The target is a co-chaperone DjlA N-terminal domain-containing protein from Alphaproteobacteria.

Target sequence: MPQNKTHFTVHEALICAMVLMSASDQRMSDAELGMMSRLVQELPVFTGFQAQEIEPVTEICMALLSQTEGLDRAFTMMRAALPQRLRETAYLLACEVAAADGEATQEELRFLQDFRIGMDIDRLIAGAIERAAKARYQMA

Starting minibinder sequence: SRQEEKIRRIRSIFSRVLRRLRENYEEAIRRVRESGEDSDAAFRRLRERYERQVRFAENLFEFLLLLVRRYS

Folding the sequences together gives this model.
Amino acid sequence: MPQNKTHFTVHEALICAMVLMSASDQRMSDAELGMMSRLVQELPVFTGFQAQEIEPVTEICMALLSQTEGLDRAFTMMRAALPQRLRETAYLLACEVAAADGEATQEELRFLQDFRIGMDIDRLIAGAIERAAKARYQMA
Amino acid sequence: SRQEEKIRRIRSIFSRVLRRLRENYEEAIRRVRESGEDSDAAFRRLRERYERQVRFAENLFEFLLLLVRRYS
């Protein structure tokens, strides 16, 4: 990979959203990996992207952390790669990964707030997405 | 093996990331000292930021190991 990654594809940005969400708090669980793999396999936005490609994207994300303000740079690259409608998709993906093994932690909620602000997502739309993700993964 | 080669590459990337995070932290410390605004609170904020960045990198590293084991 080039030393200075300068832009993401749409798929890379969507994977980055999920990976950074998982890494914001604790080690990724098997449940979160399973959720990420299922989303990549099932959602039409990932047509043409294979689950094996999650690994090289994650390497890029880790390498970005060595740069000054690397997390802010990752958000900037995601924002540049995603039209507004797909920023909402990225937010949904982050919410579903966060919900994969239970209630979101305080650090995950903080990351979602930073994500919403960084991606210029309308607060009402973000709230609706959060509620939909919670509703989808409720226990009986 | 191919799995072993991937793990060595990932470990190399992780080592470089940790080194750069430390270098950035040490540089930030120097700048605070040179600025004359070297309060205990300023140094504590830099340390907390550094520790958070390291935790992020560690979590990504562990996830990469999981991915290599799952998909290689």

Every structure and outcome here reflects a computed picture of the interface, not a laboratory measurement.

## Trial 1: N24Q and V68K

With N24Q and V68K, this binder is predicted to grip the target about the same. On binder helix 1, N24 only grazes target S66, Q67 and T68, whereas the longer Q24 hydrogen-bonds to the backbone of target S66. On helix 2, K68 adds a salt bridge to target E55. Such polar contacts may only repay the cost of shedding water. The starting design remains the incumbent, the best so far and the base for the next trial.

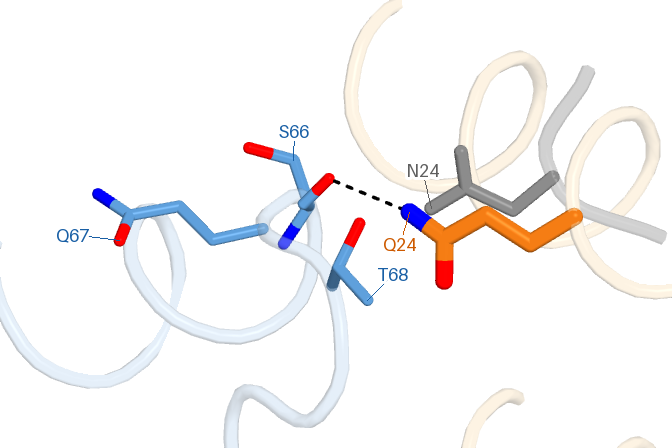
Binder edit N24Q beside target S66, Q67 and T68, with the old side chain gray, the new one orange and target residues blue. These views use one predicted model apiece and draw its polar contacts as dashes; the text goes by what most predictions agree on, which may be fewer bonds.

## Trial 2: I10E and F61Y

With I10E and F61Y in place, predicted binding stays level. Binder I10 rests against target E59, and glutamate here puts negative charge near target E55 and E59. Any repulsion seems tolerable, perhaps because water screens it. Binder position 61 only skims target M62 with either ring. Neither edit is kept.

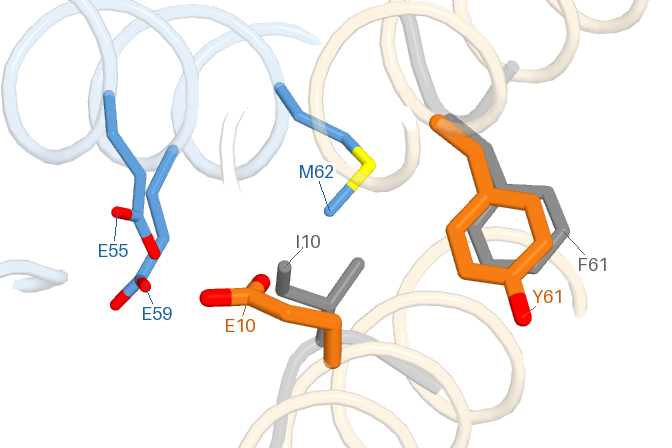
Binder edits I10E and F61Y with target E55, E59 and M62.

## Trial 3: R9N and E62H

In the prediction, R9N with E62H seems binding-neutral. Shortening binder R9 to a neutral asparagine removes its salt bridge to target E59, while H62 on helix 2 settles against target R27. Either the bridge is worth little or the new packing offsets its loss. The incumbent stays.

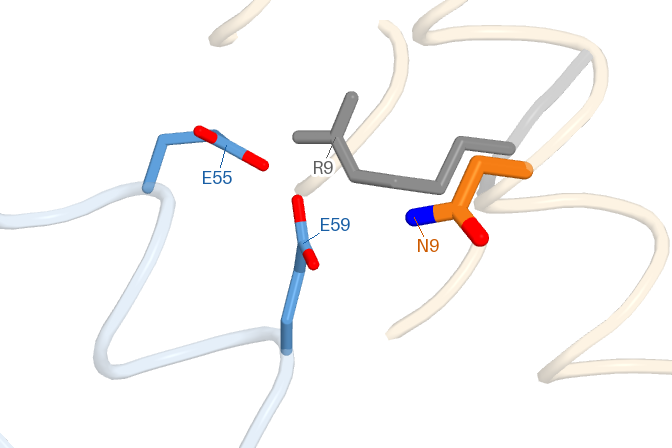
Binder edit R9N near target E55 and E59.

## Trial 4: R55H and N59F

Incorporating R55H and N59F is expected to reduce affinity. Binder N59, on helix 2, lies against target A23 and Q26 and hydrogen-bonds to the backbone of the former. Phenylalanine cannot make that bond, and meets target S22, M28, L33 and M36 instead. Binder H55 also reaches target M28, where R55 had no lasting partner. The whole binder shifts, plausibly to make room for the ring, though either edit could be responsible. Both are dropped.

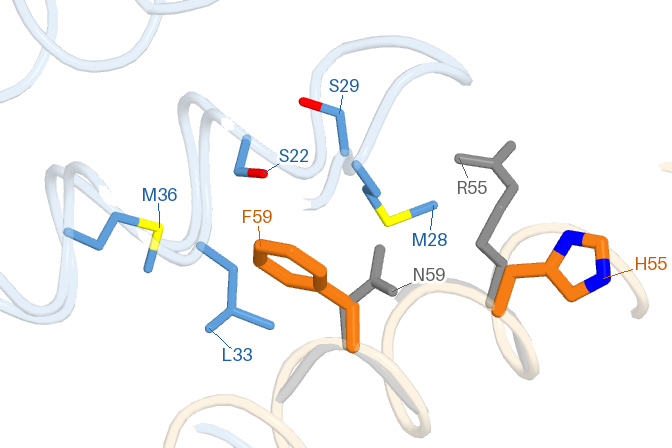
Binder edits N59F and R55H with target S22, M28, L33 and M36, the old binder laid onto the new pose.

## Trial 5: K6T and Y71F

It would seem that K6T with Y71F leaves predicted affinity where it was. Binder T6 gives up a faint contact with target E55. Near the end of helix 2, F71 loses tyrosine's hydrogen bond to target S37 and lies against target V40, Q41, F49 and A51. The binder moves, and its N59 loses the bond to target A23 without an evident net cost. The incumbent is unchanged.

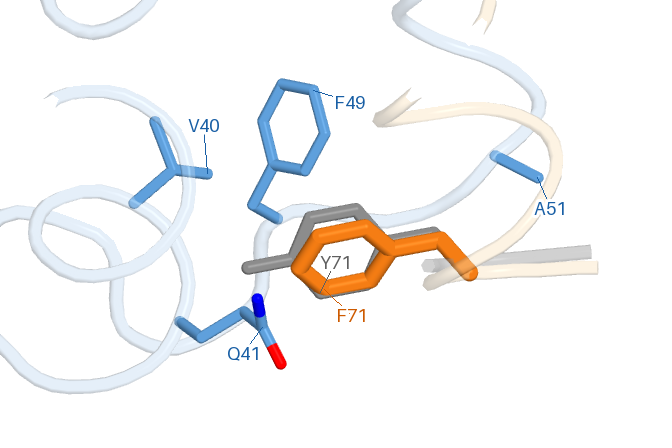
Binder edit Y71F with target V40, Q41, F49 and A51, the old binder superimposed on the new pose.

## Trial 6: Y71F

For Y71F alone, computed binding is unchanged relative to the incumbent. The ring stays on target A51 and Q52, and only the hydroxyl's bond to target S37 disappears. That bond therefore looks dispensable, and this edit alone does not reproduce the movement in trial 5. The binder keeps Y71.

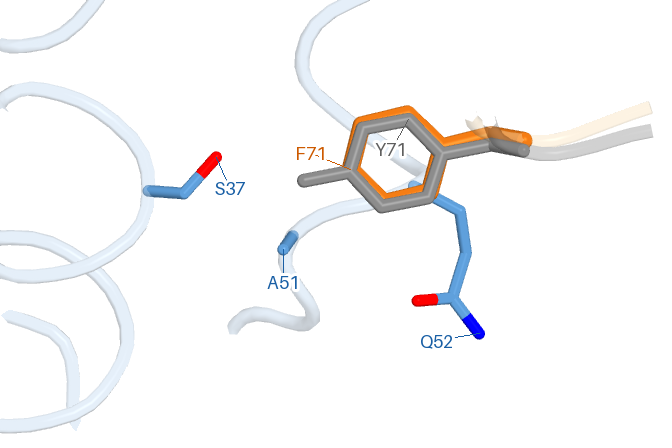
Binder edit Y71F with target S37, A51 and Q52.

## Trial 7: L60V and F63L

With L60V and F63L, the modelled grip on the target is about the same. Both sit on the hydrophobic face of binder helix 2. V60 keeps target M62 and exchanges target A23 and L65 for V19. Binder L63 still reaches target M28, M36 and T58, but no longer L33 or I54. Somewhat smaller nonpolar side chains apparently cover this surface adequately. Neither edit is adopted.

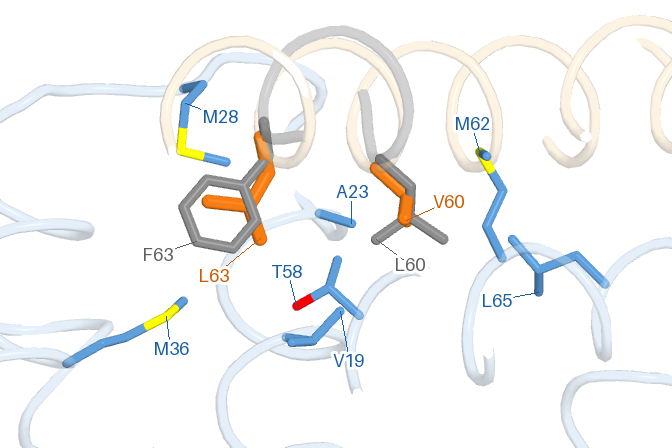
Binder edits F63L and L60V among target V19, A23, M28, M36, T58, M62 and L65.

## Trial 8: L60Y and L67F

With L60Y and L67F in place, predicted binding falls sharply. In the incumbent, L60 fits against target A23, M62 and L65, and binder L67 against target I54, E55 and T58. The edited binder cannot be placed reliably, so there are no new contacts to read. Crowding by one or both rings is a reasonable guess. Both edits are discarded.

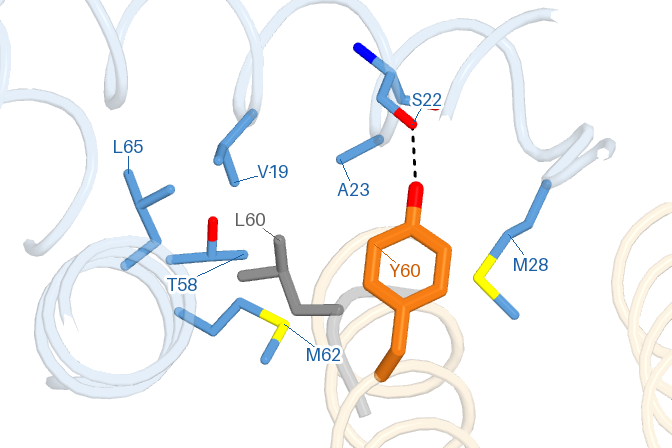
Binder edit L60Y with target V19, A23, T58, M62 and L65.

## Trial 9: R16E

R16E seems to help binding in the prediction. On helix 1, R16 has no consistent partner, and E16 merely brushes target P2. Elsewhere, binder R52 gains packing with target R110 and a salt bridge to target D114, while binder L60 trades target L65 for C61. That bridge also appears in trial 1 without benefit, so the contacts do not clearly explain the gain. R16E joins the incumbent.

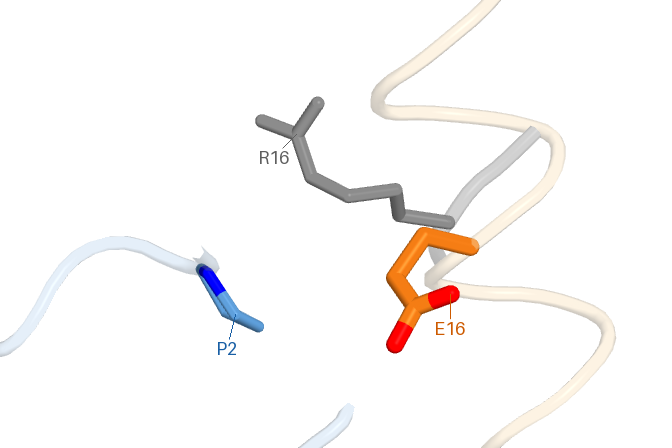
Binder edit R16E near target P2.

## Trial 10: F61I

Incorporating F61I is predicted to reduce affinity. Either side chain on helix 2 hardly reaches target M62, so direct contact explains little. Binder R70 loses its salt bridge to target D30, but the cause may lie within the binder: a ring, whether phenylalanine or the tyrosine of trial 2, could brace its helices. F61 stays.

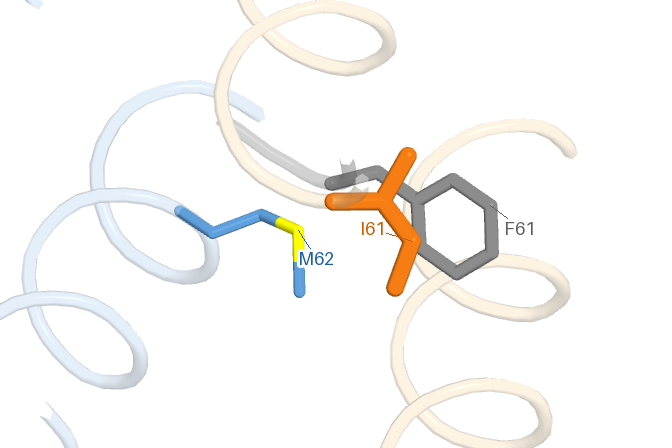
Binder edit F61I beside target M62.

## Trial 11: I13L and L66V

It would seem that I13L with L66V leaves computed affinity higher. Binder L13 lies on target M62, as isoleucine did, while V66 withdraws from target D30 and L33. Binder I10 gains contact with target E59, and binder R55 with target D25. Binder R70 again loses its bridge, which thus seems inessential. Leucine's greater comfort in a helix may help, but neither edit is tested alone. Both are carried forward.

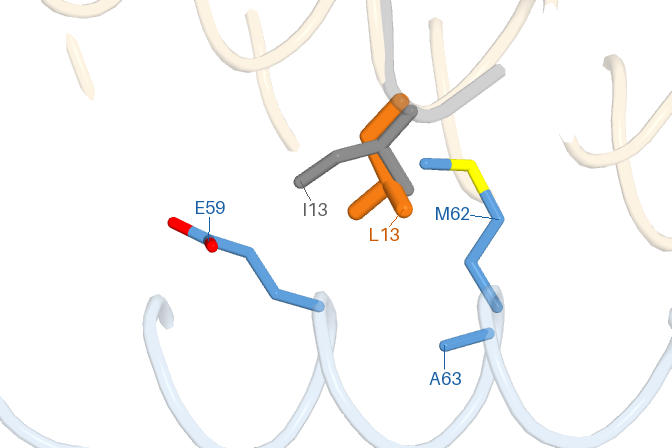
Binder edit I13L with target E59, M62 and A63.

## Trial 12: F56N

For F56N, predicted binding is weakened relative to the incumbent. On helix 2, F56 covers a largely nonpolar patch of target L20, A23, S24, L65, L71 and F111. Small, polar asparagine scarcely reaches it, and binder R52 also loses target R110 and D114. The likely cost is lost hydrophobic burial, and the edit is dropped.

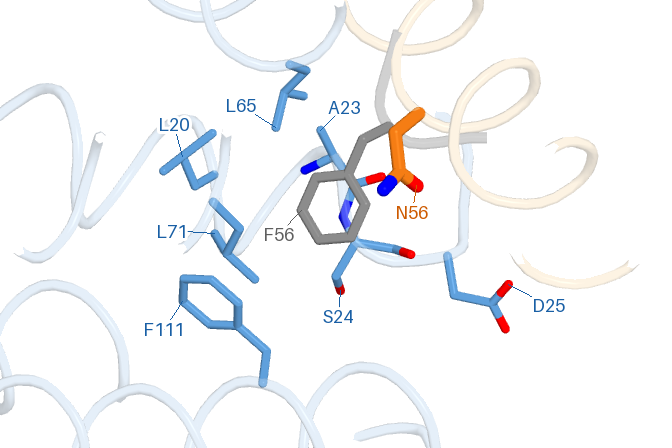
Binder edit F56N with target L20, A23, S24, L65, L71 and F111.

## Trial 13: N59Y and V68Y

With N59Y and V68Y, this binder is predicted to grip the target far worse. The incumbent's N59 hydrogen-bonds to the backbone of target A23, Q26 and R27. Tyrosine replaces these with a bond to target S22 and broad packing, while binder Y68 loosens contact with target E55. Together with trial 4, this suggests that a ring suits binder position 59 poorly, although both trials include a second edit. The incumbent holds.

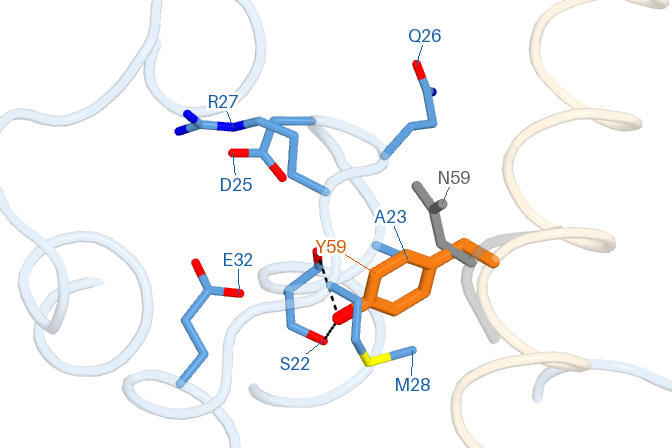
Binder edit N59Y with target S22, A23, Q26, R27 and M28.

## Trial 14: F63V

F63V seems to hurt modelled binding. Binder F63 spans target V19, M28, L33, M36 and I54, of which valine retains only M28. Since leucine is tolerated in trial 7, this pocket probably needs nonpolar reach more than an aromatic ring. The binder keeps F63.

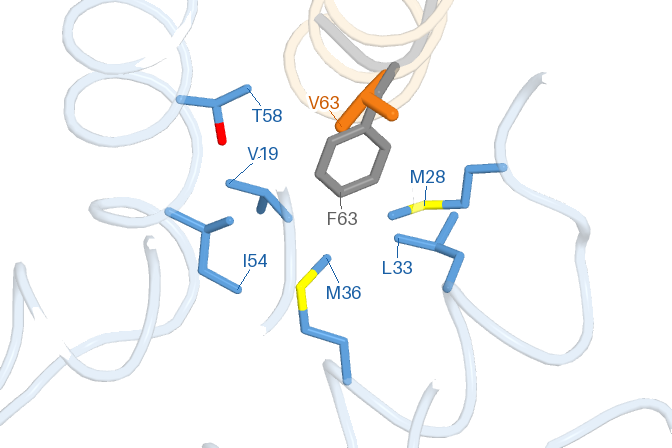
Binder edit F63V among target V19, M28, L33, M36 and I54.

## Trial 15: L60D and V66I

Incorporating L60D and V66I is expected to reduce affinity. Binder L60 nestles among target V19, A23, T58, C61 and M62, and aspartate keeps only the last. Binder position 66 remains at the fringe of target L33. A short, charged side chain in nonpolar surroundings is the likelier cause, though it is not isolated. Neither edit is kept.

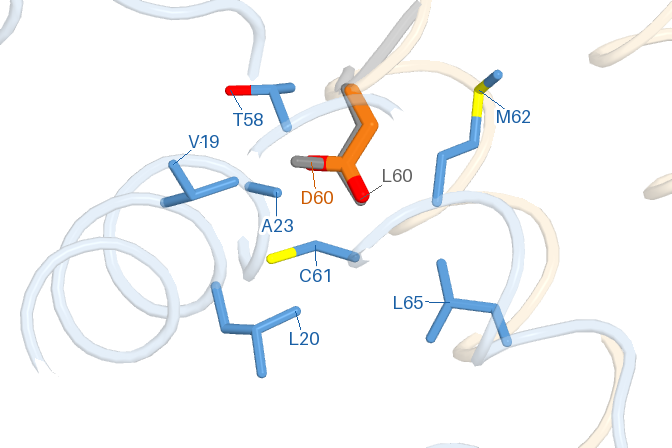
Binder edit L60D with target V19, A23, T58, C61 and M62.

## Trial 16: F56M and L67Q

Incorporating F56M and L67Q is not expected to alter affinity. Binder M56 retains target L20, A23 and L71, apparently preserving the burial that asparagine loses. Binder Q67 leaves target I54 but hydrogen-bonds to target T58 and the backbone of target E55, which may compensate for its polarity. The incumbent stays.

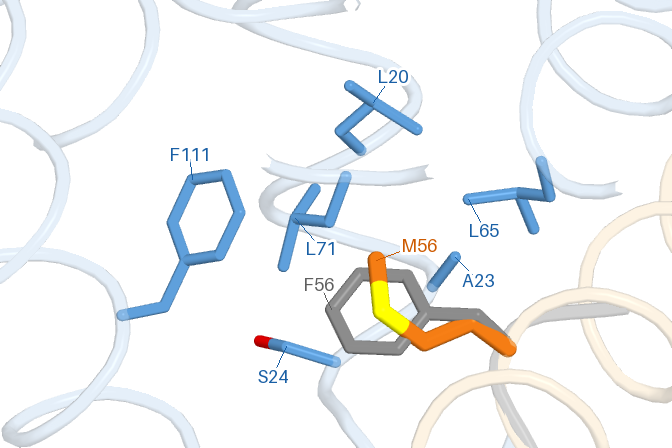
Binder edit F56M with target L20, A23, S24, L65, L71 and F111.

## Trial 17: I10L and F56I

It would seem that I10L with F56I leaves predicted affinity higher. Binder L10 still leans on target E59. Binder I56 holds target A23, S24, L65 and L71 while releasing L20 and F111. Along binder helix 1, L13 gains target E59, L21 gains target L65, and N24 bonds to the backbone of target Q67. A compact hydrophobe at position 56 may let that helix settle closer, but I10L could also contribute. Both enter the incumbent.

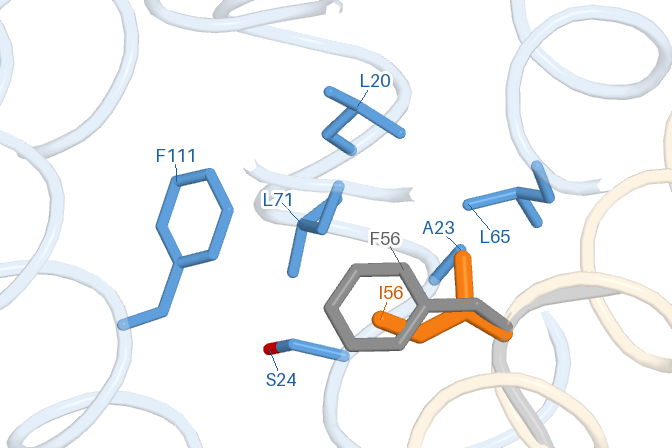
Binder edit F56I with target L20, A23, S24, L65, L71 and F111.

## Trial 18: R52F

For R52F, computed binding is unchanged relative to the incumbent. On helix 2, R52 pairs with target D114 but sits near the like charge of target R110. Phenylalanine instead contacts target S24, L71 and F111, while binder N24, R49 and Q53 lose hydrogen bonds to the target backbone. The gains and losses plausibly cancel. R52 remains.

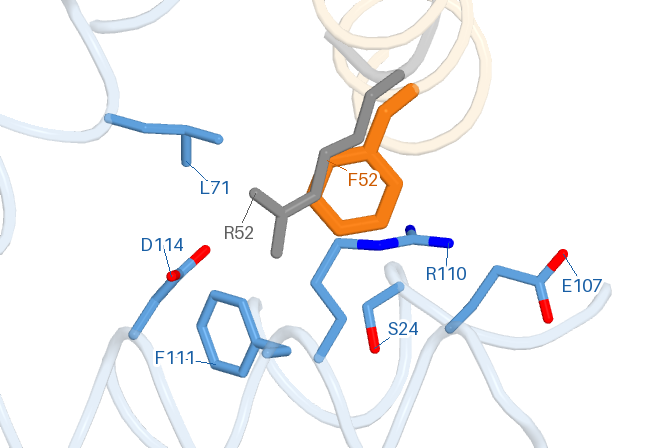
Binder edit R52F with target S24, L71, R110, F111 and D114.

## Trial 19: E62A and L64V

With E62A and L64V, the predicted grip is about the same. Binder L64 lies across target E55, T58, E59 and M62, whereas valine meets target I54 and T58. Binder A62 only skirts target M28 and L33. The binder shifts, and its R9 switches from target E59 to E55, so the neighbouring acids may offer interchangeable partners. Neither edit is kept.

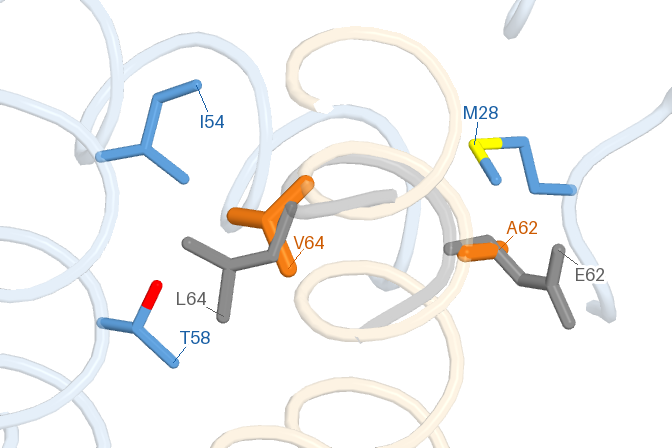
Binder edits L64V and E62A with target M28, I54 and T58, the old binder overlaid on the new pose.

## The final design and what the target favors

The best design overall comes from trial 17 and carries I10L, I13L, R16E, F56I and L66V. Its interface is confidently modelled, and its predicted binding is far better than that of the starting design.

Final sequence: SRQEEKIRRLRSLFSEVLRRLRENYEEAIRRVRESGEDSDAAFRRLRERYERQVRIAENLFEFLLVLVRRYS

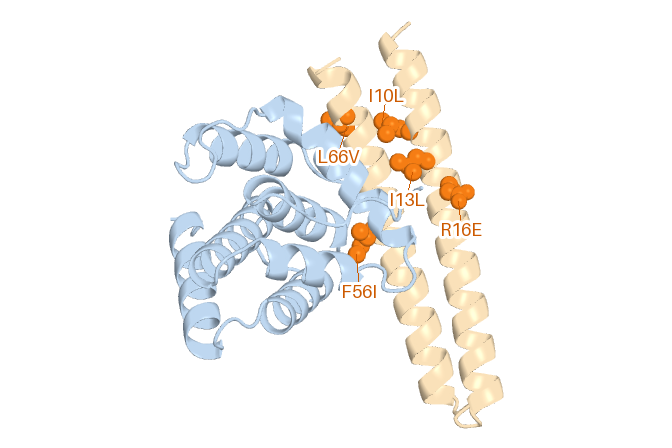
The final complex, with the target pale blue, the binder pale orange and side chains that differ from the start as orange spheres.

The predictions favor a nonpolar core at binder positions 56, 60 and 63 on helix 2. Position 56 takes isoleucine in the best design and accepts phenylalanine or methionine against target A23 and L71. Position 60 suits leucine or valine beside target M62. Position 63 needs the reach of phenylalanine or leucine toward target M28 and M36. Next to this core, they favor the small, polar binder N59 against the target backbone, and a ring at binder position 61. On helix 1 they favor glutamate over arginine at 16; the leucines at 10 and 13, like V66 on helix 2, are supported only as members of pairs.

The predictions argue against F56N, F61I and F63V and, with the caution due to paired edits, against aspartate at binder position 60, rings at 59, and rings at 60 and 67 together. Peripheral salt bridges and hydrogen bonds often come and go with little computed effect, so the size and chemistry of the core side chains deserve attention first.